# Nanobody mutations at the surface of a HipA domain protein

The target was a bacterial HipA N-terminal subdomain 1 domain-containing protein.

Target sequence: MTDDSFTPRSAHVCVNHQKAGILTELKRGYHYQFLYLPDYEGSSISLTMPVRSEPYIYDRFPPFFDGLLPEGNHLEALLRQAKLDRDDYFGQLIAVGKDMVGAVSVEGISSWTDV

Starting nanobody, numbered sequentially rather than by an antibody scheme: QVQLQESGGGLVQPGGSLRLSCAASGFSLSRFIMSWVRQAPGEGREWVSAIVPVLDRTYYADSVKGRFTIARDNVKNTLYLLMDSLKSDDTAVYYCARLLFLSDPLDYVDIWGQGTQVTVSS

All structures and binding changes described here were predicted by computation, not measured.

## CDR3 and the CDR1–CDR2 surface

Trial 1 made the nanobody mutations L102E and Y108W in CDR3. L102 had rested against target P8 and W112, while Y108 only grazed target H12. The variant ranked far worse than the start, which remained the parent sequence, the basis for the next trial. No reliable binding pose emerged. A charge between proline and tryptophan rings was plausibly costly, although the bulkier residue at 108 could also have contributed.

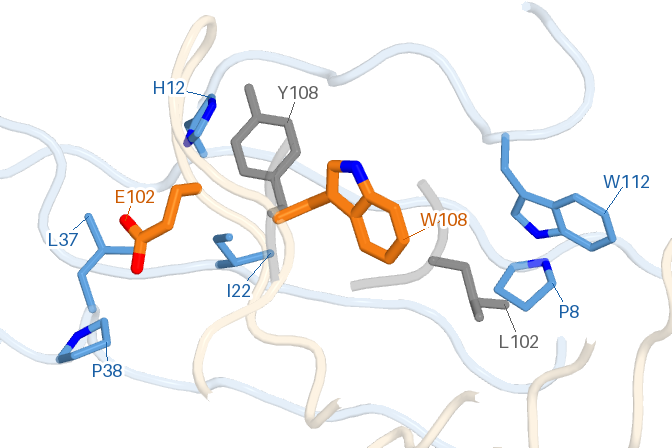
L102E and Y108W are overlaid on the starting pose near target P8, H12 and W112, with old side chains gray, new ones orange and target residues blue. Dashes in these pictures mark polar contacts in a single prediction; a bond that most other predictions lack is treated as absent in the text.

Trial 2 combined R31M, V52S, T58Y and P105D. In CDR1, R31 had formed a salt bridge with target E54 and lain against target P55 and I57. In CDR2, V52 had touched target L26 and T58 had brushed target D4, while P105 in CDR3 had no stable partner. Computed binding went up sharply, and this became the parent sequence.

M31 kept the nonpolar contacts without the salt bridge, and the other new residues made little or no contact. Hydrogen bonds appeared from the binder's P53 backbone to target H31 and from binder S103 to the target S111 backbone. The loops may have settled more favorably, but no single mutation could be credited.

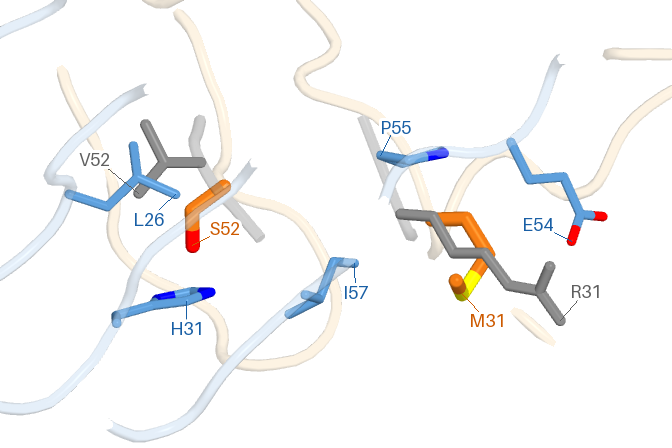
R31M and V52S are shown with target L26, H31, E54, P55 and I57.

Trial 3 paired I33T in CDR1 with L55D in CDR2. I33 had lightly touched target L26 and Q33, and L55 had leaned on target H31. The pair was predicted to improve binding and was carried forward. D55 hydrogen-bonded to target H31, whereas T33 made no lasting contact. The binder's M31 backbone also bonded to target Q33, and its F32 met target L35. A carboxylate suits a histidine hydrogen-bond donor, which may explain part of the gain.

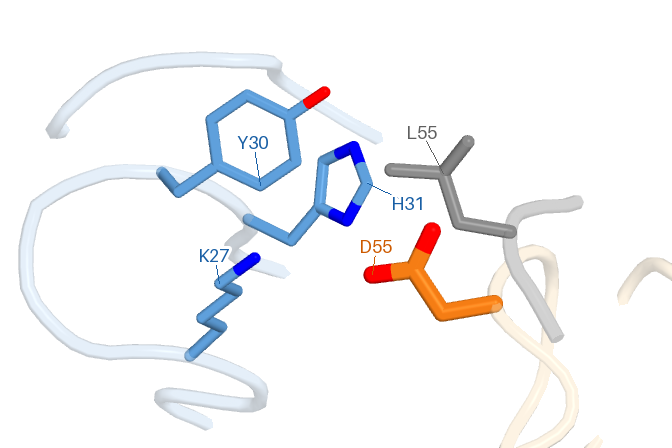
L55D is shown beside target K27, Y30 and H31.

Trial 4 tested R57S in CDR2, where the arginine had hydrogen-bonded to the backbone of target L26. Computed binding was essentially unchanged, and the parent sequence stayed. S57 bonded to target K27 instead, so one polar contact apparently substituted for another.

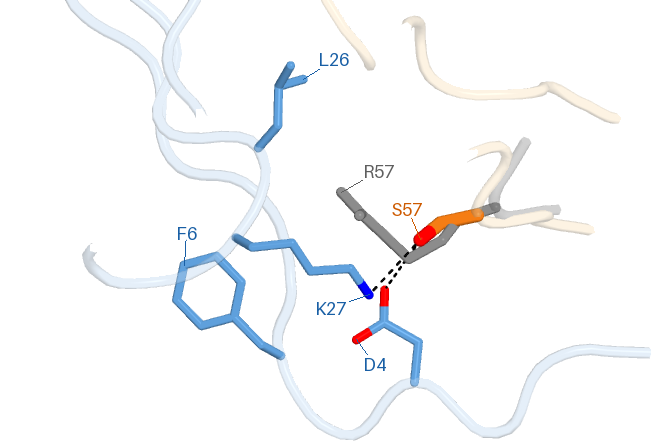
R57S is shown with target D4, F6, L26 and K27.

## The target's strands and C-terminal loop

Trial 5 introduced F101S in CDR3. The phenylalanine had covered target S10 and I22, both in strands, and target I109 in a loop. The variant scored below the parent sequence. Serine only skimmed target S10, I22 and T24, suggesting that a small polar side chain left this partly hydrophobic patch poorly covered.

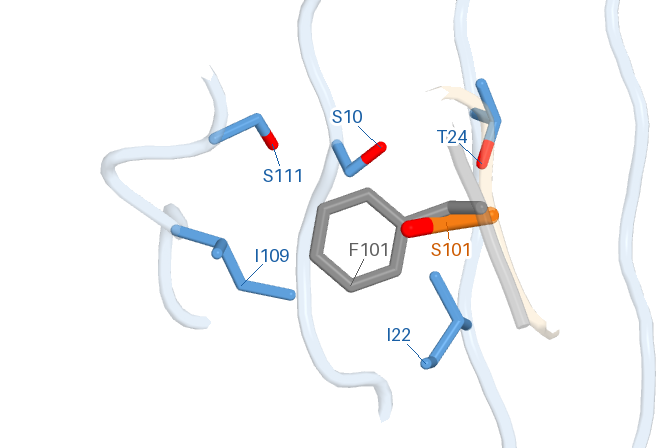
F101S is shown with target S10, I22, T24 and I109.

Trial 6 joined D55E to D104R. D55 had hydrogen-bonded to target H31, while D104 in CDR3 had lain against target W112 and bonded to the backbone and side chain of target T113. Together the mutations were expected to hurt binding, and neither was kept. E55 preserved the histidine bond, but R104 lost the bonds to target T113, and binder S103 let go of target S111. Position 104 was the likelier cause, since an arginine side chain cannot accept hydrogen bonds as aspartate does.

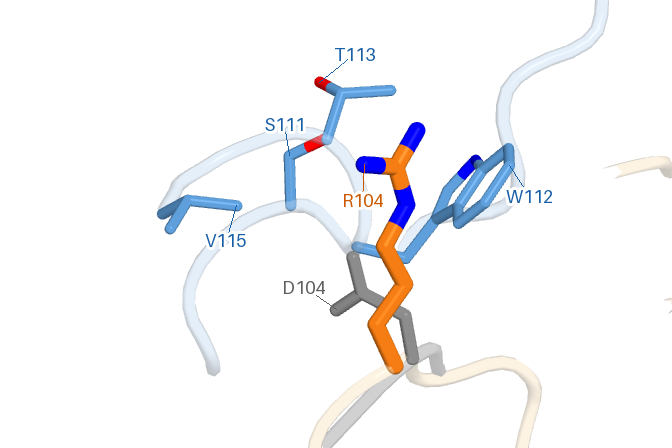
D104R is shown with target S111, W112, T113 and V115.

Trial 7 made F101V, replacing the ring that sat on target S10, I22 and I109. It ranked about level with the parent sequence, which kept F101. Valine held only target I22, which binder Y108 now also touched. An aromatic ring thus seemed dispensable if a nonpolar side chain still reached that isoleucine.

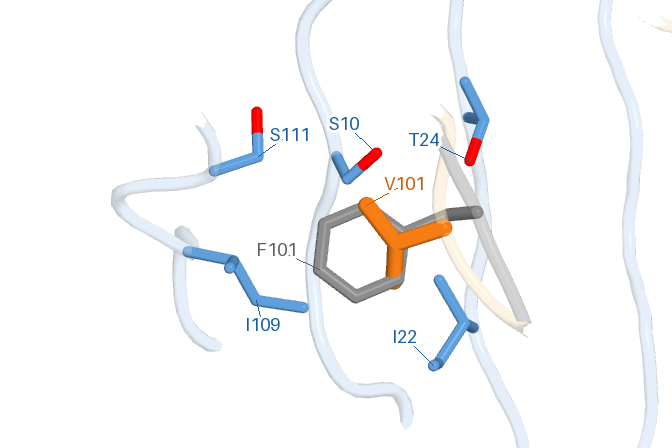
F101V is shown with target S10, I22 and I109.

Trial 8 changed a continuous stretch of CDR3 through L100I, F101Y, L102R and S103N. On the target, L100 had contacted I22; F101 had covered S10, I22 and I109; L102 had met P8 and W112; and S103 had bonded to the S111 backbone. The variant ranked far worse and was set aside. It could not be placed on the target with confidence. As in trial 1, a charge at 102 was a reasonable suspect, but neither trial isolated it.

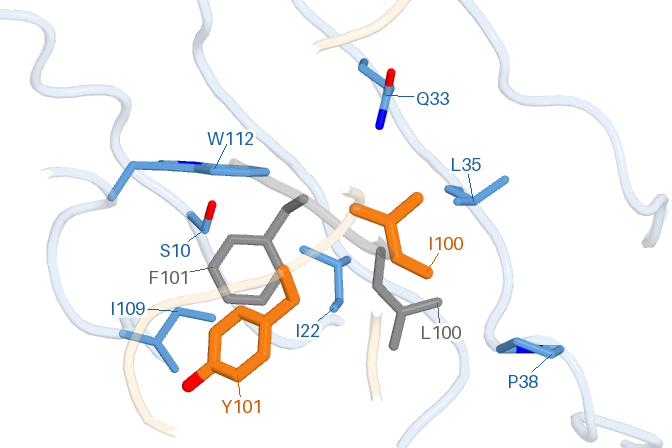
F101Y and L100I are shown with target S10, I22, L35, P38 and I109.

Trial 9 comprised V54Y, R57Q, F101Q and D110Y. V54 had touched target I57, R57 had bonded to the target L26 backbone, F101 had occupied the patch around target I22, and D110 had grazed target P38. Computed binding went down, leaving the parent sequence in place. Q101 hydrogen-bonded to target S10 and S111 but no longer reached target I109. Y54, Q57 and Y110 rested on target I57, K27 and P38, respectively. The new bonds perhaps failed to repay the cost of stripping water from glutamine, though the other mutations clouded that reading.

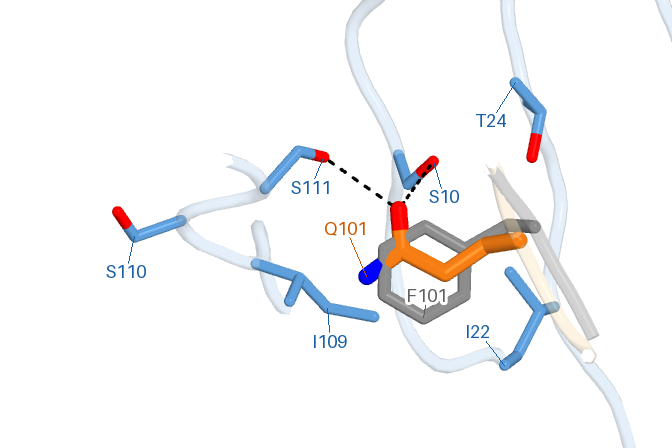
F101Q is shown with target S10, I22, I109 and S111.

Trial 10 coupled R57K with L100R. R57 had bonded to the target L26 backbone, and L100 had sat against target I22. The pair was predicted to impair binding severely and was dropped. K57 gained a salt bridge with target D4 but lay near the like charge of target K27, while R100 still touched target I22. Because position 57 had tolerated serine, a charge on the hydrophobic surface at 100 seemed the likelier problem, although repulsion at the lysine remained possible.

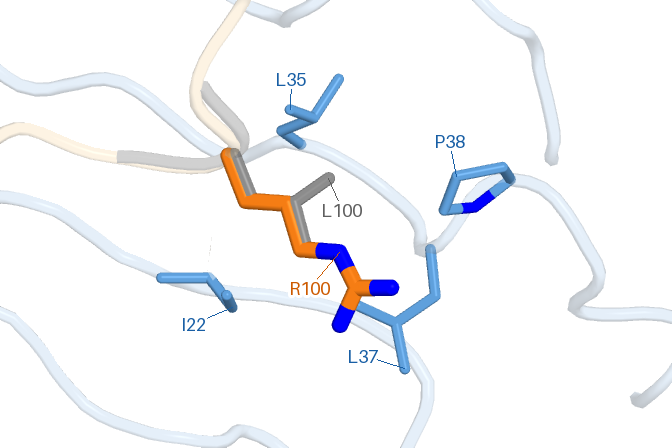
L100R is shown with target I22, L35, L37 and P38.

Trial 11 spanned all three CDRs with M31S, D55Q, L102V and S103W. M31 had contacted target Q33 and P55, and L102 target P8 and W112, while D55 and S103 had bonded to target H31 and S111, respectively. The variant scored far below the parent sequence. With no dependable pose, contacts could not explain the result. Tryptophan may have been too large where serine had approached the target backbone.

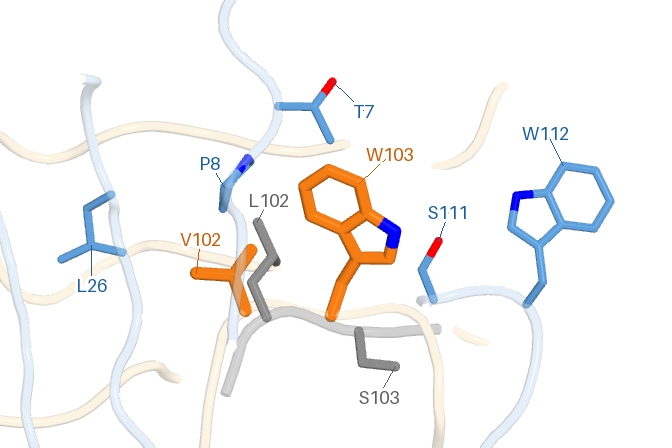
S103W and L102V are shown with target P8, L26, S111 and W112.

Trial 12 tested F101M, again replacing the ring over target S10, I22 and I109. Computed binding went up, and M101 entered the parent sequence. Methionine retained those partners and added target S111, while binder Y59 gained contact with target W112 and binder Y108 with target I22. A long, flexible, nonpolar chain probably followed this surface more closely than a rigid ring or a short valine.

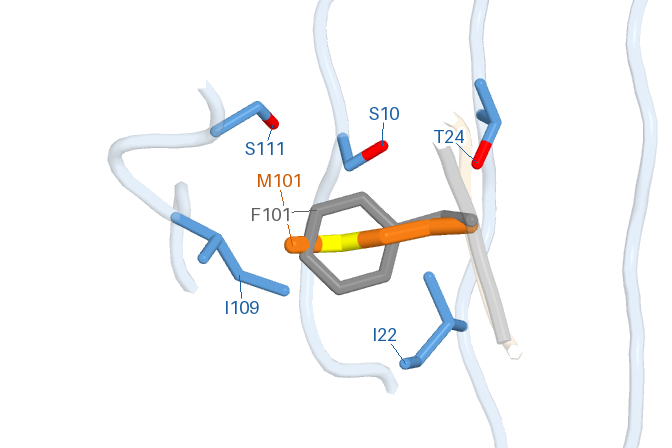
F101M is shown with target S10, I22, I109 and S111.

Trial 13 brought together P53D, D55Q, Y59I and S103W. In CDR2, P53 had lain on target L26, D55 had bonded to target H31, and Y59 had touched target P8 and W112. S103 had bonded to the target S111 backbone. The set was expected to hurt binding greatly and was not retained. No trustworthy pose was obtained. D55Q and S103W had also appeared together in trial 11, which cast suspicion on both without separating them.

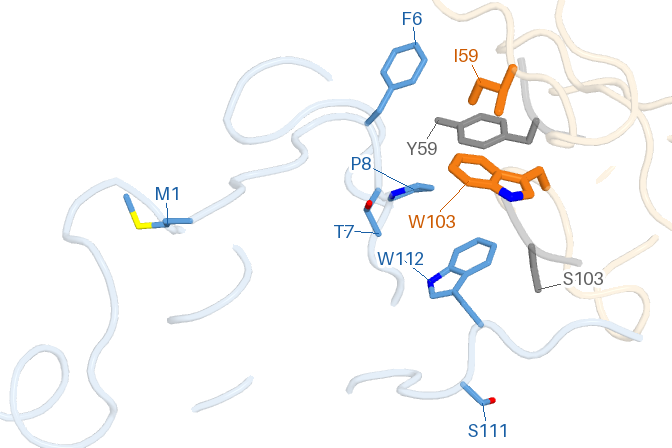
S103W and Y59I are shown with target P8, S111 and W112.

Trial 14 made M101G, removing the side chain that spanned target S10, I22, I109 and S111. It ranked far worse than the parent sequence. Glycine scarcely reached the target, and binder S103 lost its hold on target S111. Lost nonpolar contact was the likely cause, perhaps compounded by a more flexible CDR3.

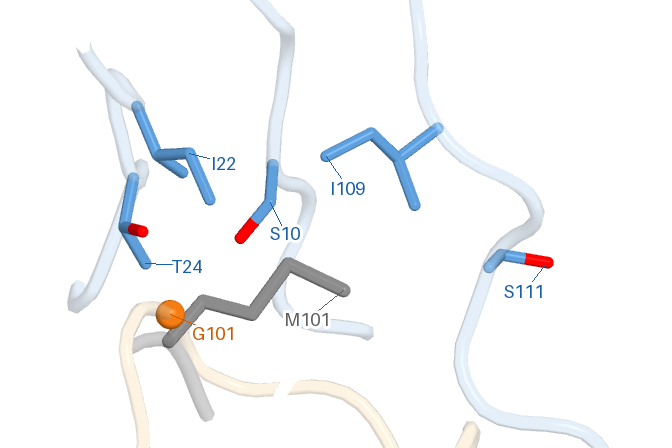
M101G is shown with target S10, I22, I109 and S111.

## Contacts around target L35, P55 and W112

Trial 15 combined F32I and D104K. F32 in CDR1 had bridged target L35 and P55, and D104 had touched target W112 while bonding to target T113. Computed binding went down steeply, so the parent sequence stood. I32 no longer reached target L35, K104 lost the threonine bonds, and binder D55 lost its bond to target H31. Both the shorter reach at 32 and the loss of an acceptor at 104 could have mattered.

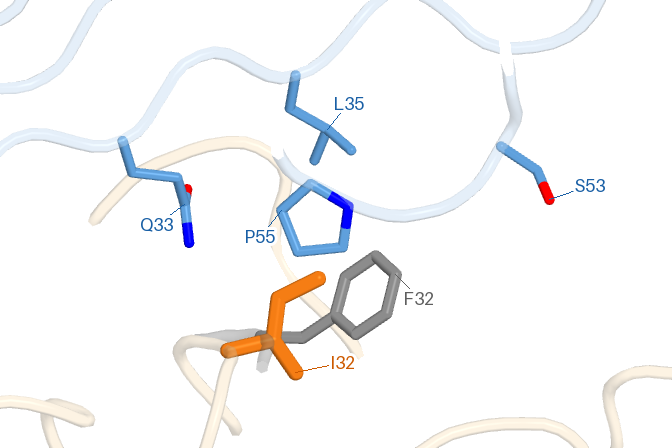
F32I is shown with target Q33, L35, S53 and P55.

Trial 16 introduced V54P, Y59F, D105Y and Y108G. V54 had contacted target H31 and I57, Y59 target P8 and W112, and Y108 target I22 and I109, while D105 had only brushed target S111. The variant scored far below the parent sequence. Its placement was too uncertain to assign contacts. Removing the ring at 108 or constraining CDR2 with proline might have contributed, so the importance of the Y59 hydroxyl remained unknown.

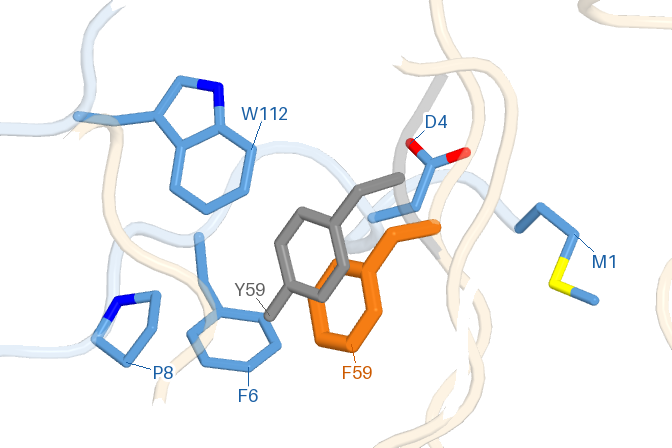
Y59F is shown with target D4, F6, P8 and W112.

Trial 17 paired L100M with D104W. In this parent sequence, L100 lay against target L35 and P38, and D104 engaged target W112 and T113. The mutations were predicted to impair binding and were not kept. M100 preserved the leucine's contacts. W104 still touched target W112 but lost the bonds to target T113, and binder S103 detached from target S111. This again pointed toward aspartate at 104, although that position was never mutated alone.

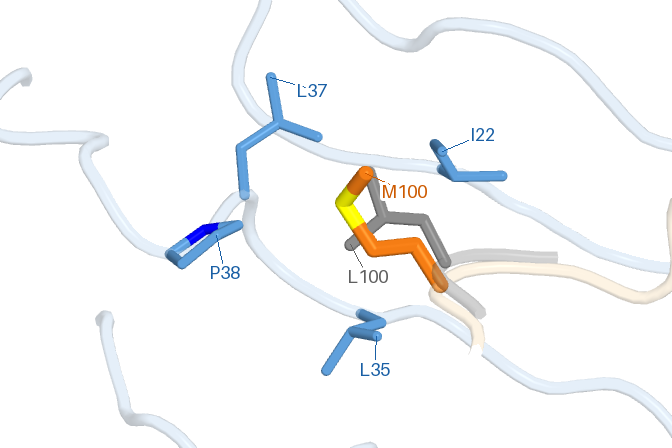
L100M is shown with target I22, L35, L37 and P38.

Trial 18 tested M31R and R57T. M31 had rested on target P55 and I57 with its backbone bonded to target Q33, while R57 by now only skimmed target L26 and K27. The variant ranked about the same, and the parent sequence was retained. R31 regained the salt bridge to target E54 but approached the positive target R52, and binder D55 paired with target K27. Attraction and repulsion may have offset each other. The result also suggested that R31M alone did not explain trial 2.

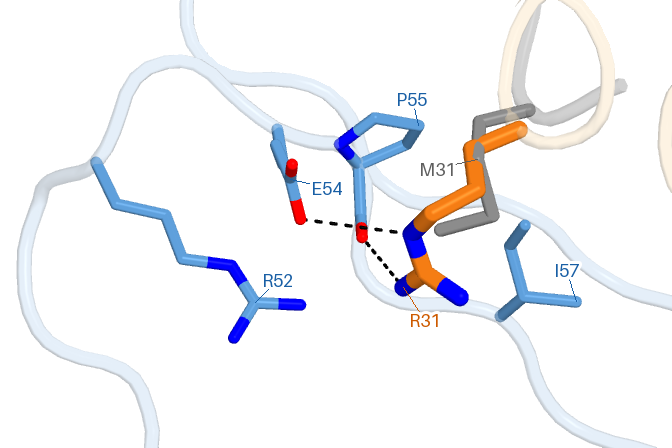
M31R is shown with target R52, E54, P55 and I57.

## The interface as a whole

The best design came from trial 12. It carried R31M, I33T, V52S, L55D, T58Y, F101M and P105D, ranked far better than the start, and had a confidently predicted interface.

Final nanobody sequence: QVQLQESGGGLVQPGGSLRLSCAASGFSLSMFTMSWVRQAPGEGREWVSAISPVDDRYYYADSVKGRFTIARDNVKNTLYLLMDSLKSDDTAVYYCARLLMLSDDLDYVDIWGQGTQVTVSS

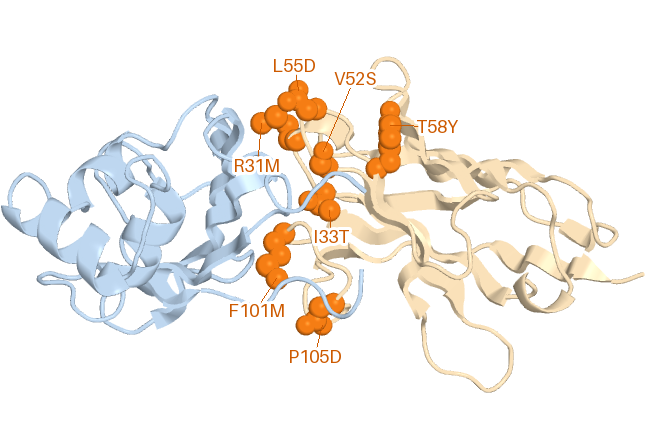
The final complex is shown with the target pale blue, the binder pale orange and side chains that differ from the start as orange spheres.

The predictions favored a CDR3 with a nonpolar stretch followed by small hydrogen-bonding residues. The firmest evidence concerned binder position 101, facing target I22: methionine ranked best, phenylalanine and valine were comparable, and serine and glycine were unfavorable. Combined mutations suggested keeping L100 against target L35 and P38, L102 against target P8 and W112, and S103 and D104 bonded to target S111 and T113.

Around that stretch, the favored design placed aromatic F32 on target L35 and P55, W47 and Y59 on target W112, and Y108 on target I22 and I109. Its nonpolar P53 and V54 met target L26 and I57, and its D55 bonded to target H31, though none of these positions was tested alone. Binder positions 31 and 57 allowed some variety. Overall, the predictions favored keeping a nonpolar side chain at 101 and, less certainly, avoiding charge at 100 and 102, bulk at 103, and loss of the carboxylate at 104.